# Fitting a helical binder to a MADF domain

The site on this MADF domain-containing protein from Macrosiphini aphids poses a mixed chemical problem: aromatic and aliphatic side chains lie among many lysines and arginines. A binder has to cover the greasy surface while accommodating the positive charges around it. The effects described here, structures and outcomes alike, came from a prediction model and may not hold for real binding.

Target sequence: MEWSQDKTLQLIESYRLHPVLWNCQLSEYKLREKRHDAWNEIANSLNVEKDEVERKIKNLTSHFARESKRVREEKIANTKSGSGASTYEGKWFAFKSMEFLLDRNKPRTTVNTEHPPNFFVPLWENY

Starting binder: SLSKKEIEYIKDDISHEIHSAFISTIVMAHYAEKLPDKIREELLKELDEIQEILLKLQDELDKVQ

Predicted starting complex, target first:
């Protein structure tokens, strides 16, 4: 199957809206039935076979890993050369759409001095 | 012996965990940017290697019938 940029962005947004498929911090992440339902919902909404949807998401995630590495390397190079006015904005059209994967662990309730203590602490942060 | 359906369930569970681990390596690399140069470079190299292993593991899993 050929994926246009528009259909690819639609897939990414639908995937983002089903965190059971990418957020291991959710208790639902372990539930096979919830994963199955989420993949089927994405497949049906895009009129694409479930196996092809899964394949495409894995390819996009691998591409995001490579693009994230490139962005990181460009930031380091720009800092050393003193050209810090330029920020990397991504040459890959889907990069910004995939950035939600970096923030998957935001279940934390903000606590100020006038509210009950927050019992949630991100397990991986400051570890 | 396992049925074809049982094999598919096991493959789905393993594939789900491989995908989770792959996303975790991306997140770890993101946070490693904050580390001192020497440690950052070594950790990022190891994370690249882990990503390649996870992709290979998924490829091998896909061959299971």
């Amino acid at each position: 199957m050929e994926w246009s940029q528009d259909k690819t962005l639609q897939l990414i947004e639908s995937y983002r809206l089903h965190p059971v498929l990418w957020n291991c911090q959710l208790s639902e992440y372990k539930l096979r039935e919830k994963r199955h339902d989420a993949w089927n919902e994405i497949a049906n909404s895009l009129n694409v076979e479930k196996d092809e949807v899964e394949r495409k998401i894995k390819n996009l995630t691998s591409h995001f890993a490579r693009e994230s590495k490139r962005v990181r390397e460009e930031k380091i190079a720009n800092t050393k050369s003193g050209s810090g006015a330029s920020t990397y904005e991504g040459k890959w059209f889907a990069f910004k759409s995939m950035e939600f994967l970096l923030d998957r662990n935001k279940p934390r309730t903000t606590v100020n001095t006038e509210h009950p203590p927050n019992f949630f602490v991100p397990l991986w942060e400051n570890y | 012996s396992l049925s074809k359906k049982e094999i598919e369930y096991i493959k789905d569970d393993i594939s789900h965990e491989i995908h989770s681990a792959f996303i975790s390596t991306i997140v770890m690399a993101h946070y490693a940017e904050k580390l001192p140069d020497k440690i950052r470079e070594e950790l990022l190299k190891e994370l690249d290697e882990i990503q390649e292993i996870l992709l290979k593991l998924q490829d091998e899993l896909d061959k299971v019938q």

The 65-residue binder laid its first helix across the site, with a few contacts from the second. Each trial altered the parent sequence, the best design up to that point. Changed residues are always the binder's, and the partners they touch are the target's.

## Trial 1

Ile23Leu altered a residue packed against target Trp22, Leu101 and Arg104, and Glu33Ala removed a salt-bridge partner of Arg72. Predicted affinity was lower. Leu23 kept the same neighbors, but Ala33 could only pack on Arg72, and binder His16 lost a backbone hydrogen bond to target Tyr29. Either the altered branching or the missing polar group may have mattered.

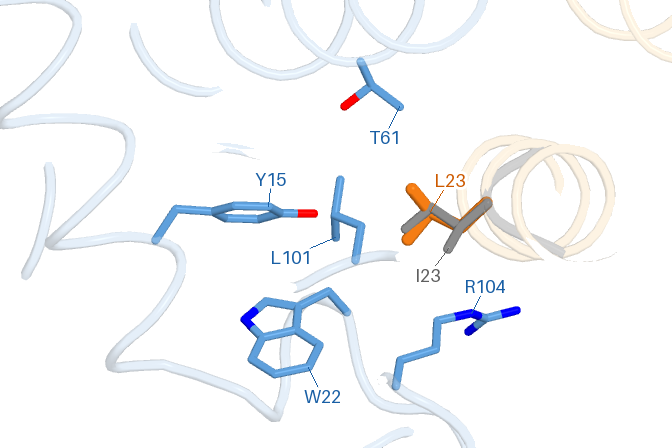
Ile23Leu near target Trp22, Leu101 and Arg104, with the old side chain gray, the new one orange and target residues blue. Each close-up shows one of several predicted models, with close polar atoms joined by dashes; the discussion ignores those that don't recur across predictions.

## Trial 2

Asp12Ser replaced a residue that grazed target Arg35, and Leu44Asn one that rested on Arg72. Predicted binding was improved, and this became the parent sequence. Ser12 remained peripheral and Asn44 had no lasting partner. Elsewhere, binder Glu33 reached target Lys75 and binder Asp37 paired with Lys80, although binder Val27 eased off Arg104. The benefit may have been indirect.

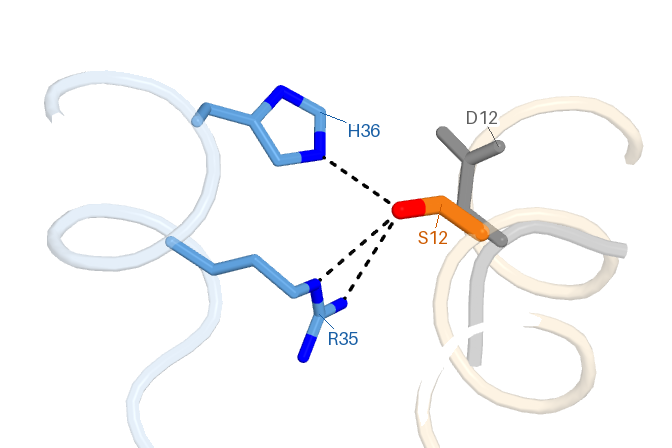
Asp12Ser beside target Arg35 and His36.

## Trial 3

His16Tyr and Ser20Asp changed residues hydrogen-bonded to target Tyr29, while Ile26Leu changed one packed on Phe64 and Ala65. The result was a predicted loss. Leu26 kept its partners and Asp20 formed a salt bridge with Arg104, but both Tyr16 and Asp20 let go of Tyr29. The new ion pair apparently could not make up for that.

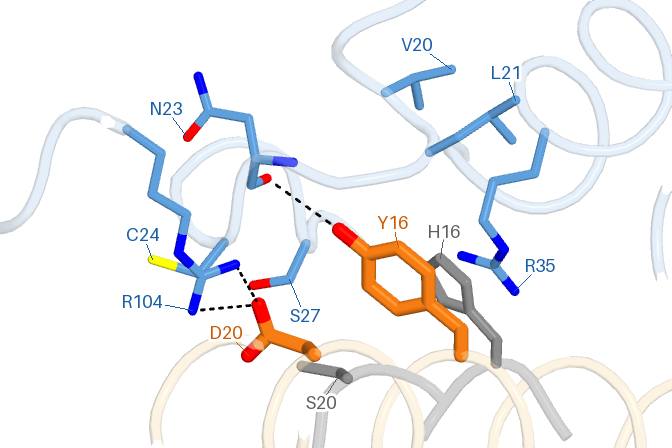
His16Tyr and Ser20Asp among target Leu21, Cys24, Arg35 and Arg104.

## Trial 4

Ser24Met removed a hydroxyl bonded to target Arg104, Ala29Leu enlarged a residue just short of Arg72, and Glu33Gln neutralized the partner of Lys75. Predicted binding was essentially unchanged, so the parent stayed. Met24 packed on target Cys24, and Leu29 and Gln33 on Arg72. Added packing may have offset the lost polar contacts.

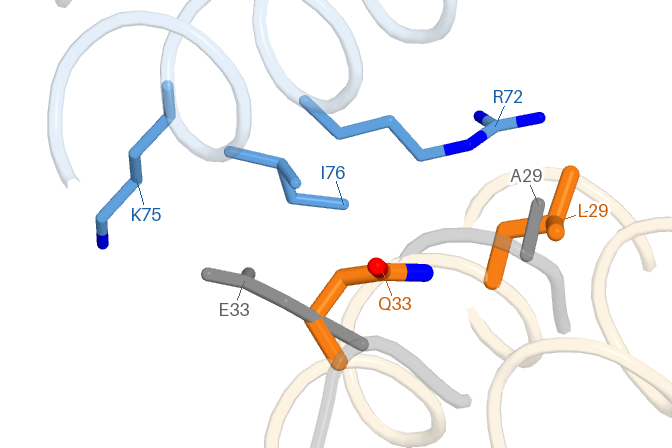
Glu33Gln and Ala29Leu near target Arg72, Lys75 and Ile76.

## Trial 5

Ile23Lys put a charge where isoleucine had packed on target Trp22, Leu101 and Arg104, and Glu33Pro replaced the residue lying against Arg72 and Lys75. The pair was computed to be unfavorable. Lys23 traded its packing for hydrogen bonds to target Tyr15 and the Leu21 backbone, while binder His19 lost its own bond to Tyr15. Pro33 touched Arg72 and Trp124. Burying an amine is costly and proline strains a helix, so either could have been responsible.

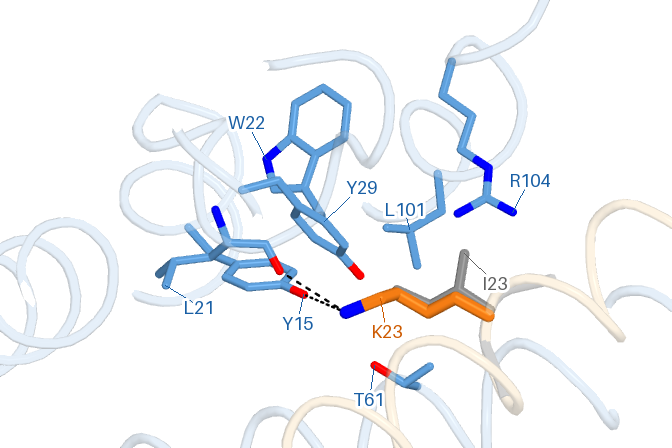
Ile23Lys among target Tyr15, Leu21, Trp22 and Leu101.

## Trial 6

Ile26Leu was paired with Asp48Glu, changing the contact with target Phe64 and Ala65 and the salt bridge to Lys69. Predicted binding was reduced. Both interactions survived, and Glu48 added packing on Lys69, so the contacts did not explain the loss. Side-chain shape at position 26 was one possible cause.

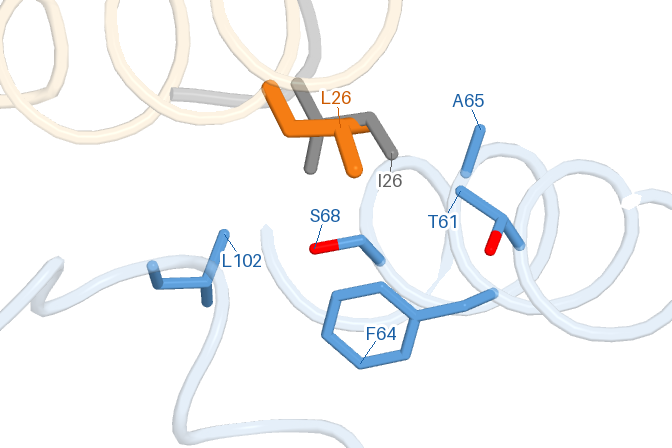
Ile26Leu facing target Phe64, Ala65 and Leu102.

## Trial 7

Glu17Lys and Ala29Ser changed residues that only brushed target Tyr29 and Arg72, respectively. Predicted affinity stayed about level, and the parent was kept. Lys17 found no steady partner, while Ser29 hydrogen-bonded to Arg72. Such exposed bonds compete with water and may earn little.

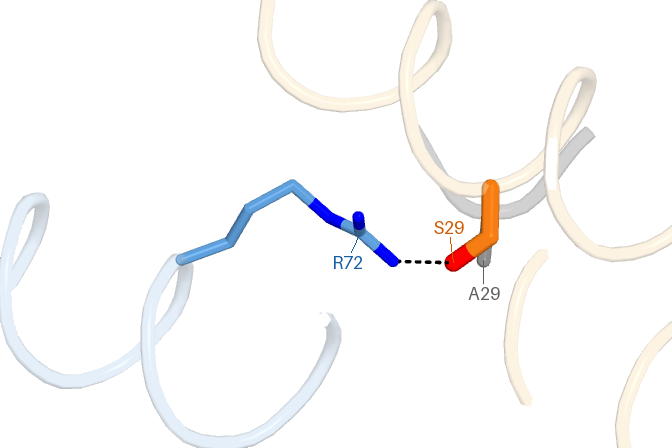
Ala29Ser beside target Arg72.

## Trial 8

His16Tyr replaced the histidine nestled against target Leu21, Tyr29 and Arg35. Alongside it, Val27Ile and Ala29Lys changed residues loosely touching Arg104 and Arg72. A large predicted loss followed. Tyr16 bonded to the backbone of target Val20 and Tyr29 but left Leu21, and Ile27 packed on Arg104. Lys29 brought positive charge close to Arg72, and binder Glu33 lost Lys75. Repulsion plausibly compounded a poorer fit at position 16.

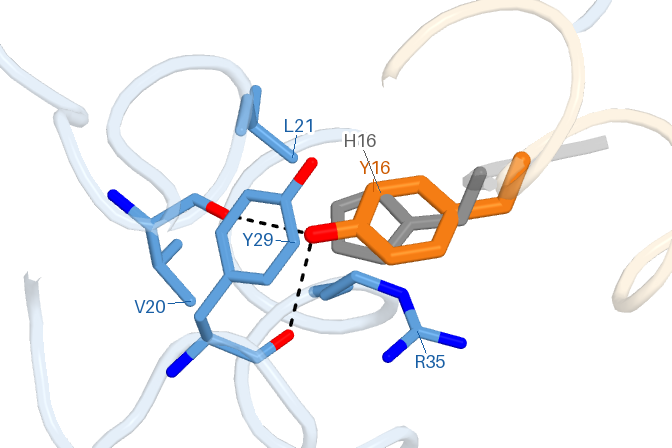
His16Tyr among target Val20, Leu21, Tyr29 and Arg35.

## Trial 9

Ser20Lys, Lys34Gln and Arg40Met replaced residues that touched target Tyr29, Tyr127 and Ile76, respectively. Predicted affinity was much lower. Lys20 left Tyr29 for target Cys24, Gln34 lost contact, and Met40 packed on Arg72 and Ile76. Binder Ser24 also lost its bond to Arg104, suggesting that a long cation at position 20 disturbed its surroundings.

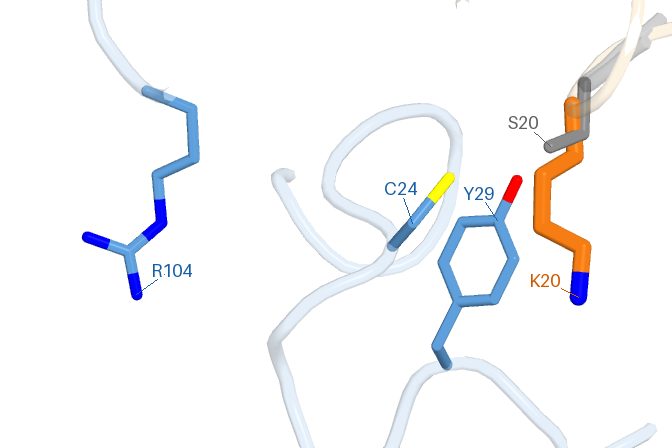
Ser20Lys near target Cys24, Tyr29 and Arg104.

## Trial 10

Phe22Leu removed the ring lying over target Thr61, Ser62 and Ala65. With it came Ile26Met, against Phe64 and Ala65, and Glu33Asp, shortening the partner of Lys75. The combination was computed to be unfavorable. Met26 kept its neighbors, but Leu22 no longer covered Ser62 and Asp33 scarcely reached Arg72 or Lys75. Both shorter side chains probably left gaps.

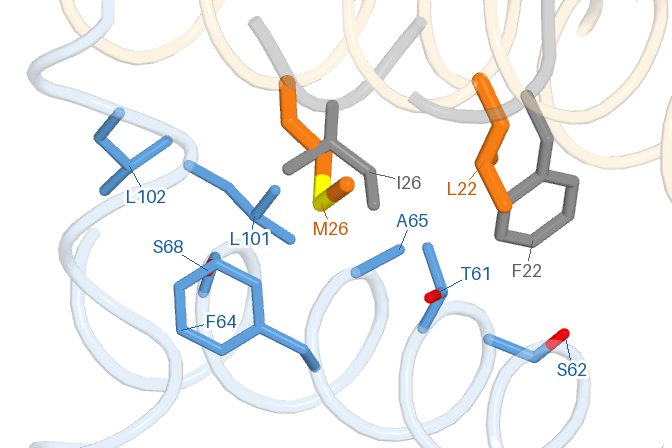
Ile26Met and Phe22Leu over target Thr61, Ser62, Phe64 and Ala65.

## Trial 11

Ser24Asp changed a hydrogen-bond partner of target Arg104, Tyr31His a residue skimming Leu102 and Asn105, and Lys34Leu the contact with Tyr127. There was no clear predicted gain or loss, and the parent stood. Asp24 formed a salt bridge with Arg104, while His31 and Leu34 made no lasting contacts. Either these interactions were minor or their effects cancelled.

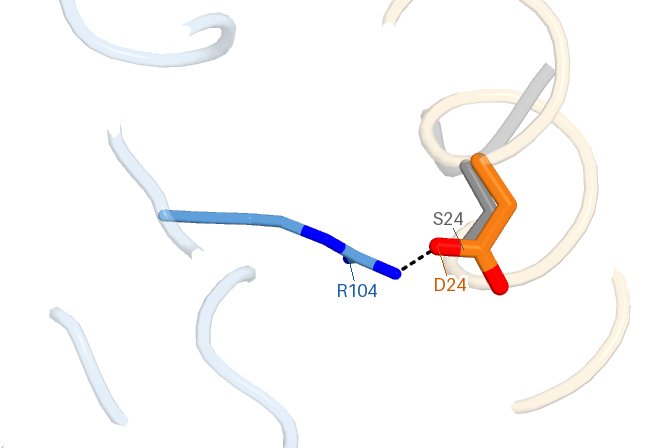
Ser24Asp beside target Arg104.

## Trial 12

Phe22Gln made the contact with target Thr61, Ser62 and Ala65 polar. Arg40Asp reversed a charge beside Ile76 and Lys80, and Gln58Tyr enlarged a residue at the edge of target Lys58. Predicted binding was sharply reduced. Gln22 hydrogen-bonded to Ser62 but gave up Ala65, Asp40 slipped off Ile76, and Tyr58 packed on Lys58. The lost nonpolar coverage likely outweighed these additions.

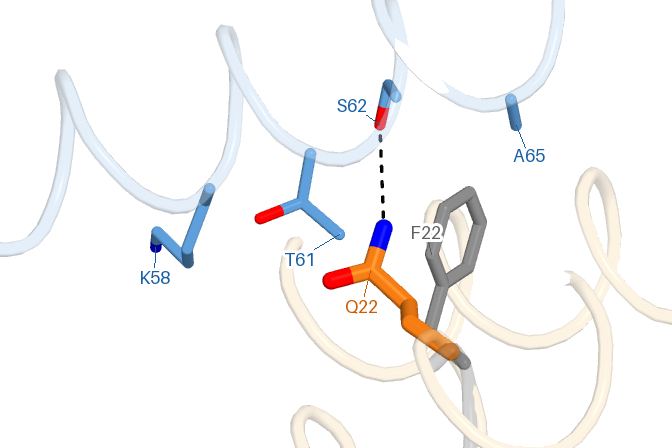
Phe22Gln near target Thr61, Ser62 and Ala65.

## Trial 13

Phe22Tyr added a hydroxyl to the ring on target Thr61, Ser62 and Ala65, together with Ala29Thr near Arg72 and Arg40Lys at Ile76. Predicted affinity fell. Tyr22 kept the same partners and Thr29 stayed marginal, but Lys40 hardly met Ile76. The binder's salt bridges to Lys75 and Lys80 also disappeared, so the cost may have come from this end rather than from the ring.

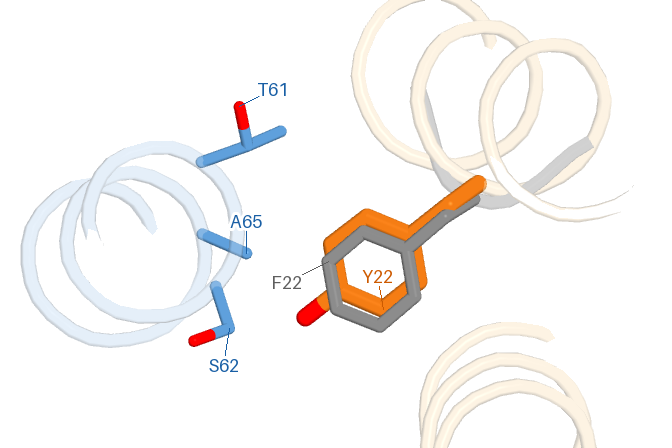
Phe22Tyr over target Thr61, Ser62 and Ala65.

## Trial 14

Ser12Ile changed a residue at the fringe of target Arg35, and His19Tyr one that bonded to target Tyr15 and packed on Thr61. The predicted loss was large. Ile12 packed on Arg32, and Tyr19 hydrogen-bonded to both Tyr15 and Thr61. However, binder Ile23 lost Leu101, hinting that the bigger ring unseated the helix.

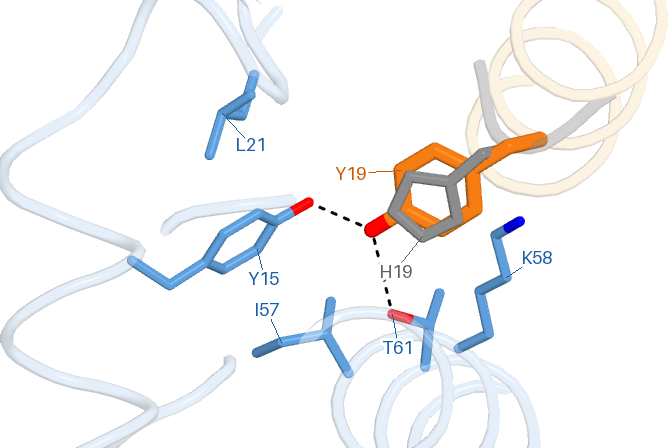
His19Tyr among target Tyr15, Lys58 and Thr61.

## Trial 15

Ser12Lys, near target Arg35, was combined with His19Phe at the bond to target Tyr15 and Glu33Asp at the bridge to Lys75. These were computed to be strongly unfavorable. Lys12 paired with Asp51 and Glu54 but approached Lys50, and Asp33 lost Lys75. Phe19 packed on Tyr15, Ile57, Lys58 and Thr61 without a hydrogen bond. Since tyrosine had kept that bond and also accompanied a large loss, ring size seemed a likelier shared problem.

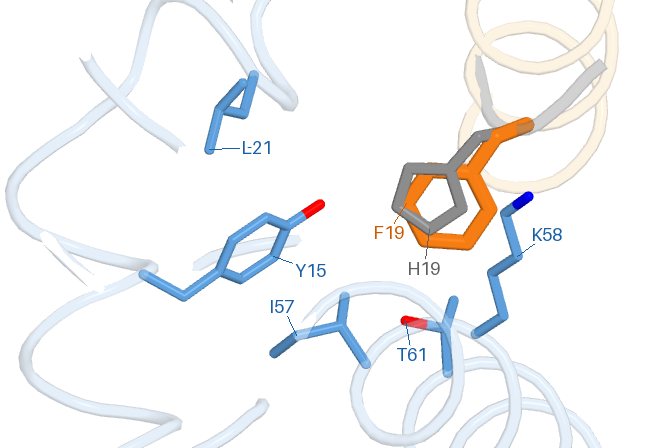
His19Phe among target Tyr15, Ile57, Lys58 and Thr61.

## Trial 16

Tyr9Asp replaced a ring packed on target Arg32, Ser20Gly removed the side chain touching target Tyr29, and Glu33Gln neutralized the partner of Lys75. Predicted affinity was higher, and these changes were kept. Asp9 formed a salt bridge with Arg32, Gly20 bonded to Tyr29 through its backbone, and Gln33 still packed on Arg72. Binder Val27 returned to Arg104. Charge pairing and a closer approach at position 20 were plausible contributors, though neither was tested alone.

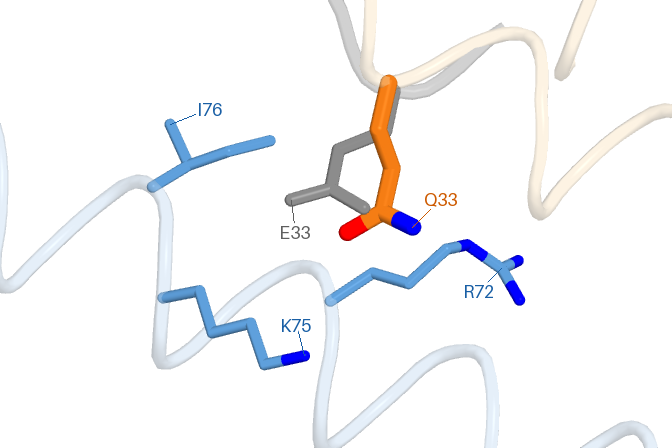
Glu33Gln near target Arg72, Lys75 and Ile76.

## What the target wants

The best design came from trial 16 and carried Tyr9Asp, Asp12Ser, Ser20Gly, Glu33Gln and Leu44Asn. Its predicted binding was much improved over the start, with a confidently modelled interface.

Final binder: SLSKKEIEDIKSDISHEIHGAFISTIVMAHYAQKLPDKIREELNKELDEIQEILLKLQDELDKVQ

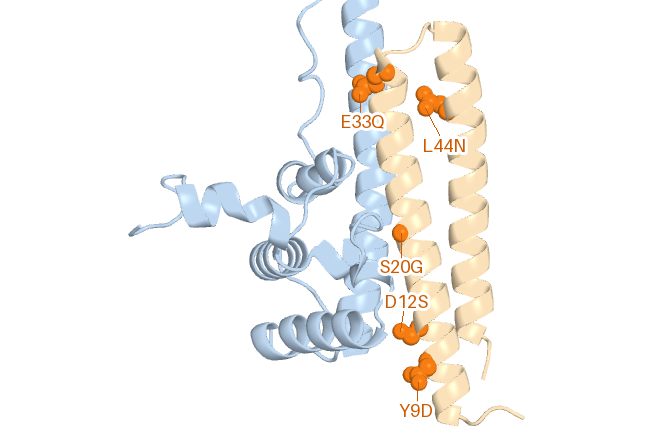
The final complex, with the target pale blue, the binder pale orange and side chains that differ from the start as orange spheres.

Because changes always came in groups, the preferences at single positions remain inferences. The predictions favored a nonpolar center on the binder's first helix: Phe22 over target Thr61, Ser62 and Ala65, Ile23 against Trp22 and Leu101, and Ile26 against Phe64. Beside it, they favored compact polar rings, His16 at target Tyr29 and His19 at target Tyr15, with glycine or serine at position 20.

Around that center, the favored design set binder Asp9, Asp13, Asp37 and Asp48 against target Arg32, Arg35, Lys80 and Lys69, respectively. It kept a small residue at 12, glutamine at 33 and Arg40 against target Ile76. The predictions argued against larger rings at 16 or 19, charge at 20 or 23, lysine facing target Arg72, and shorter side chains at 22 or 33. Extra contacts often brought no predicted gain, particularly when the central fit was disturbed.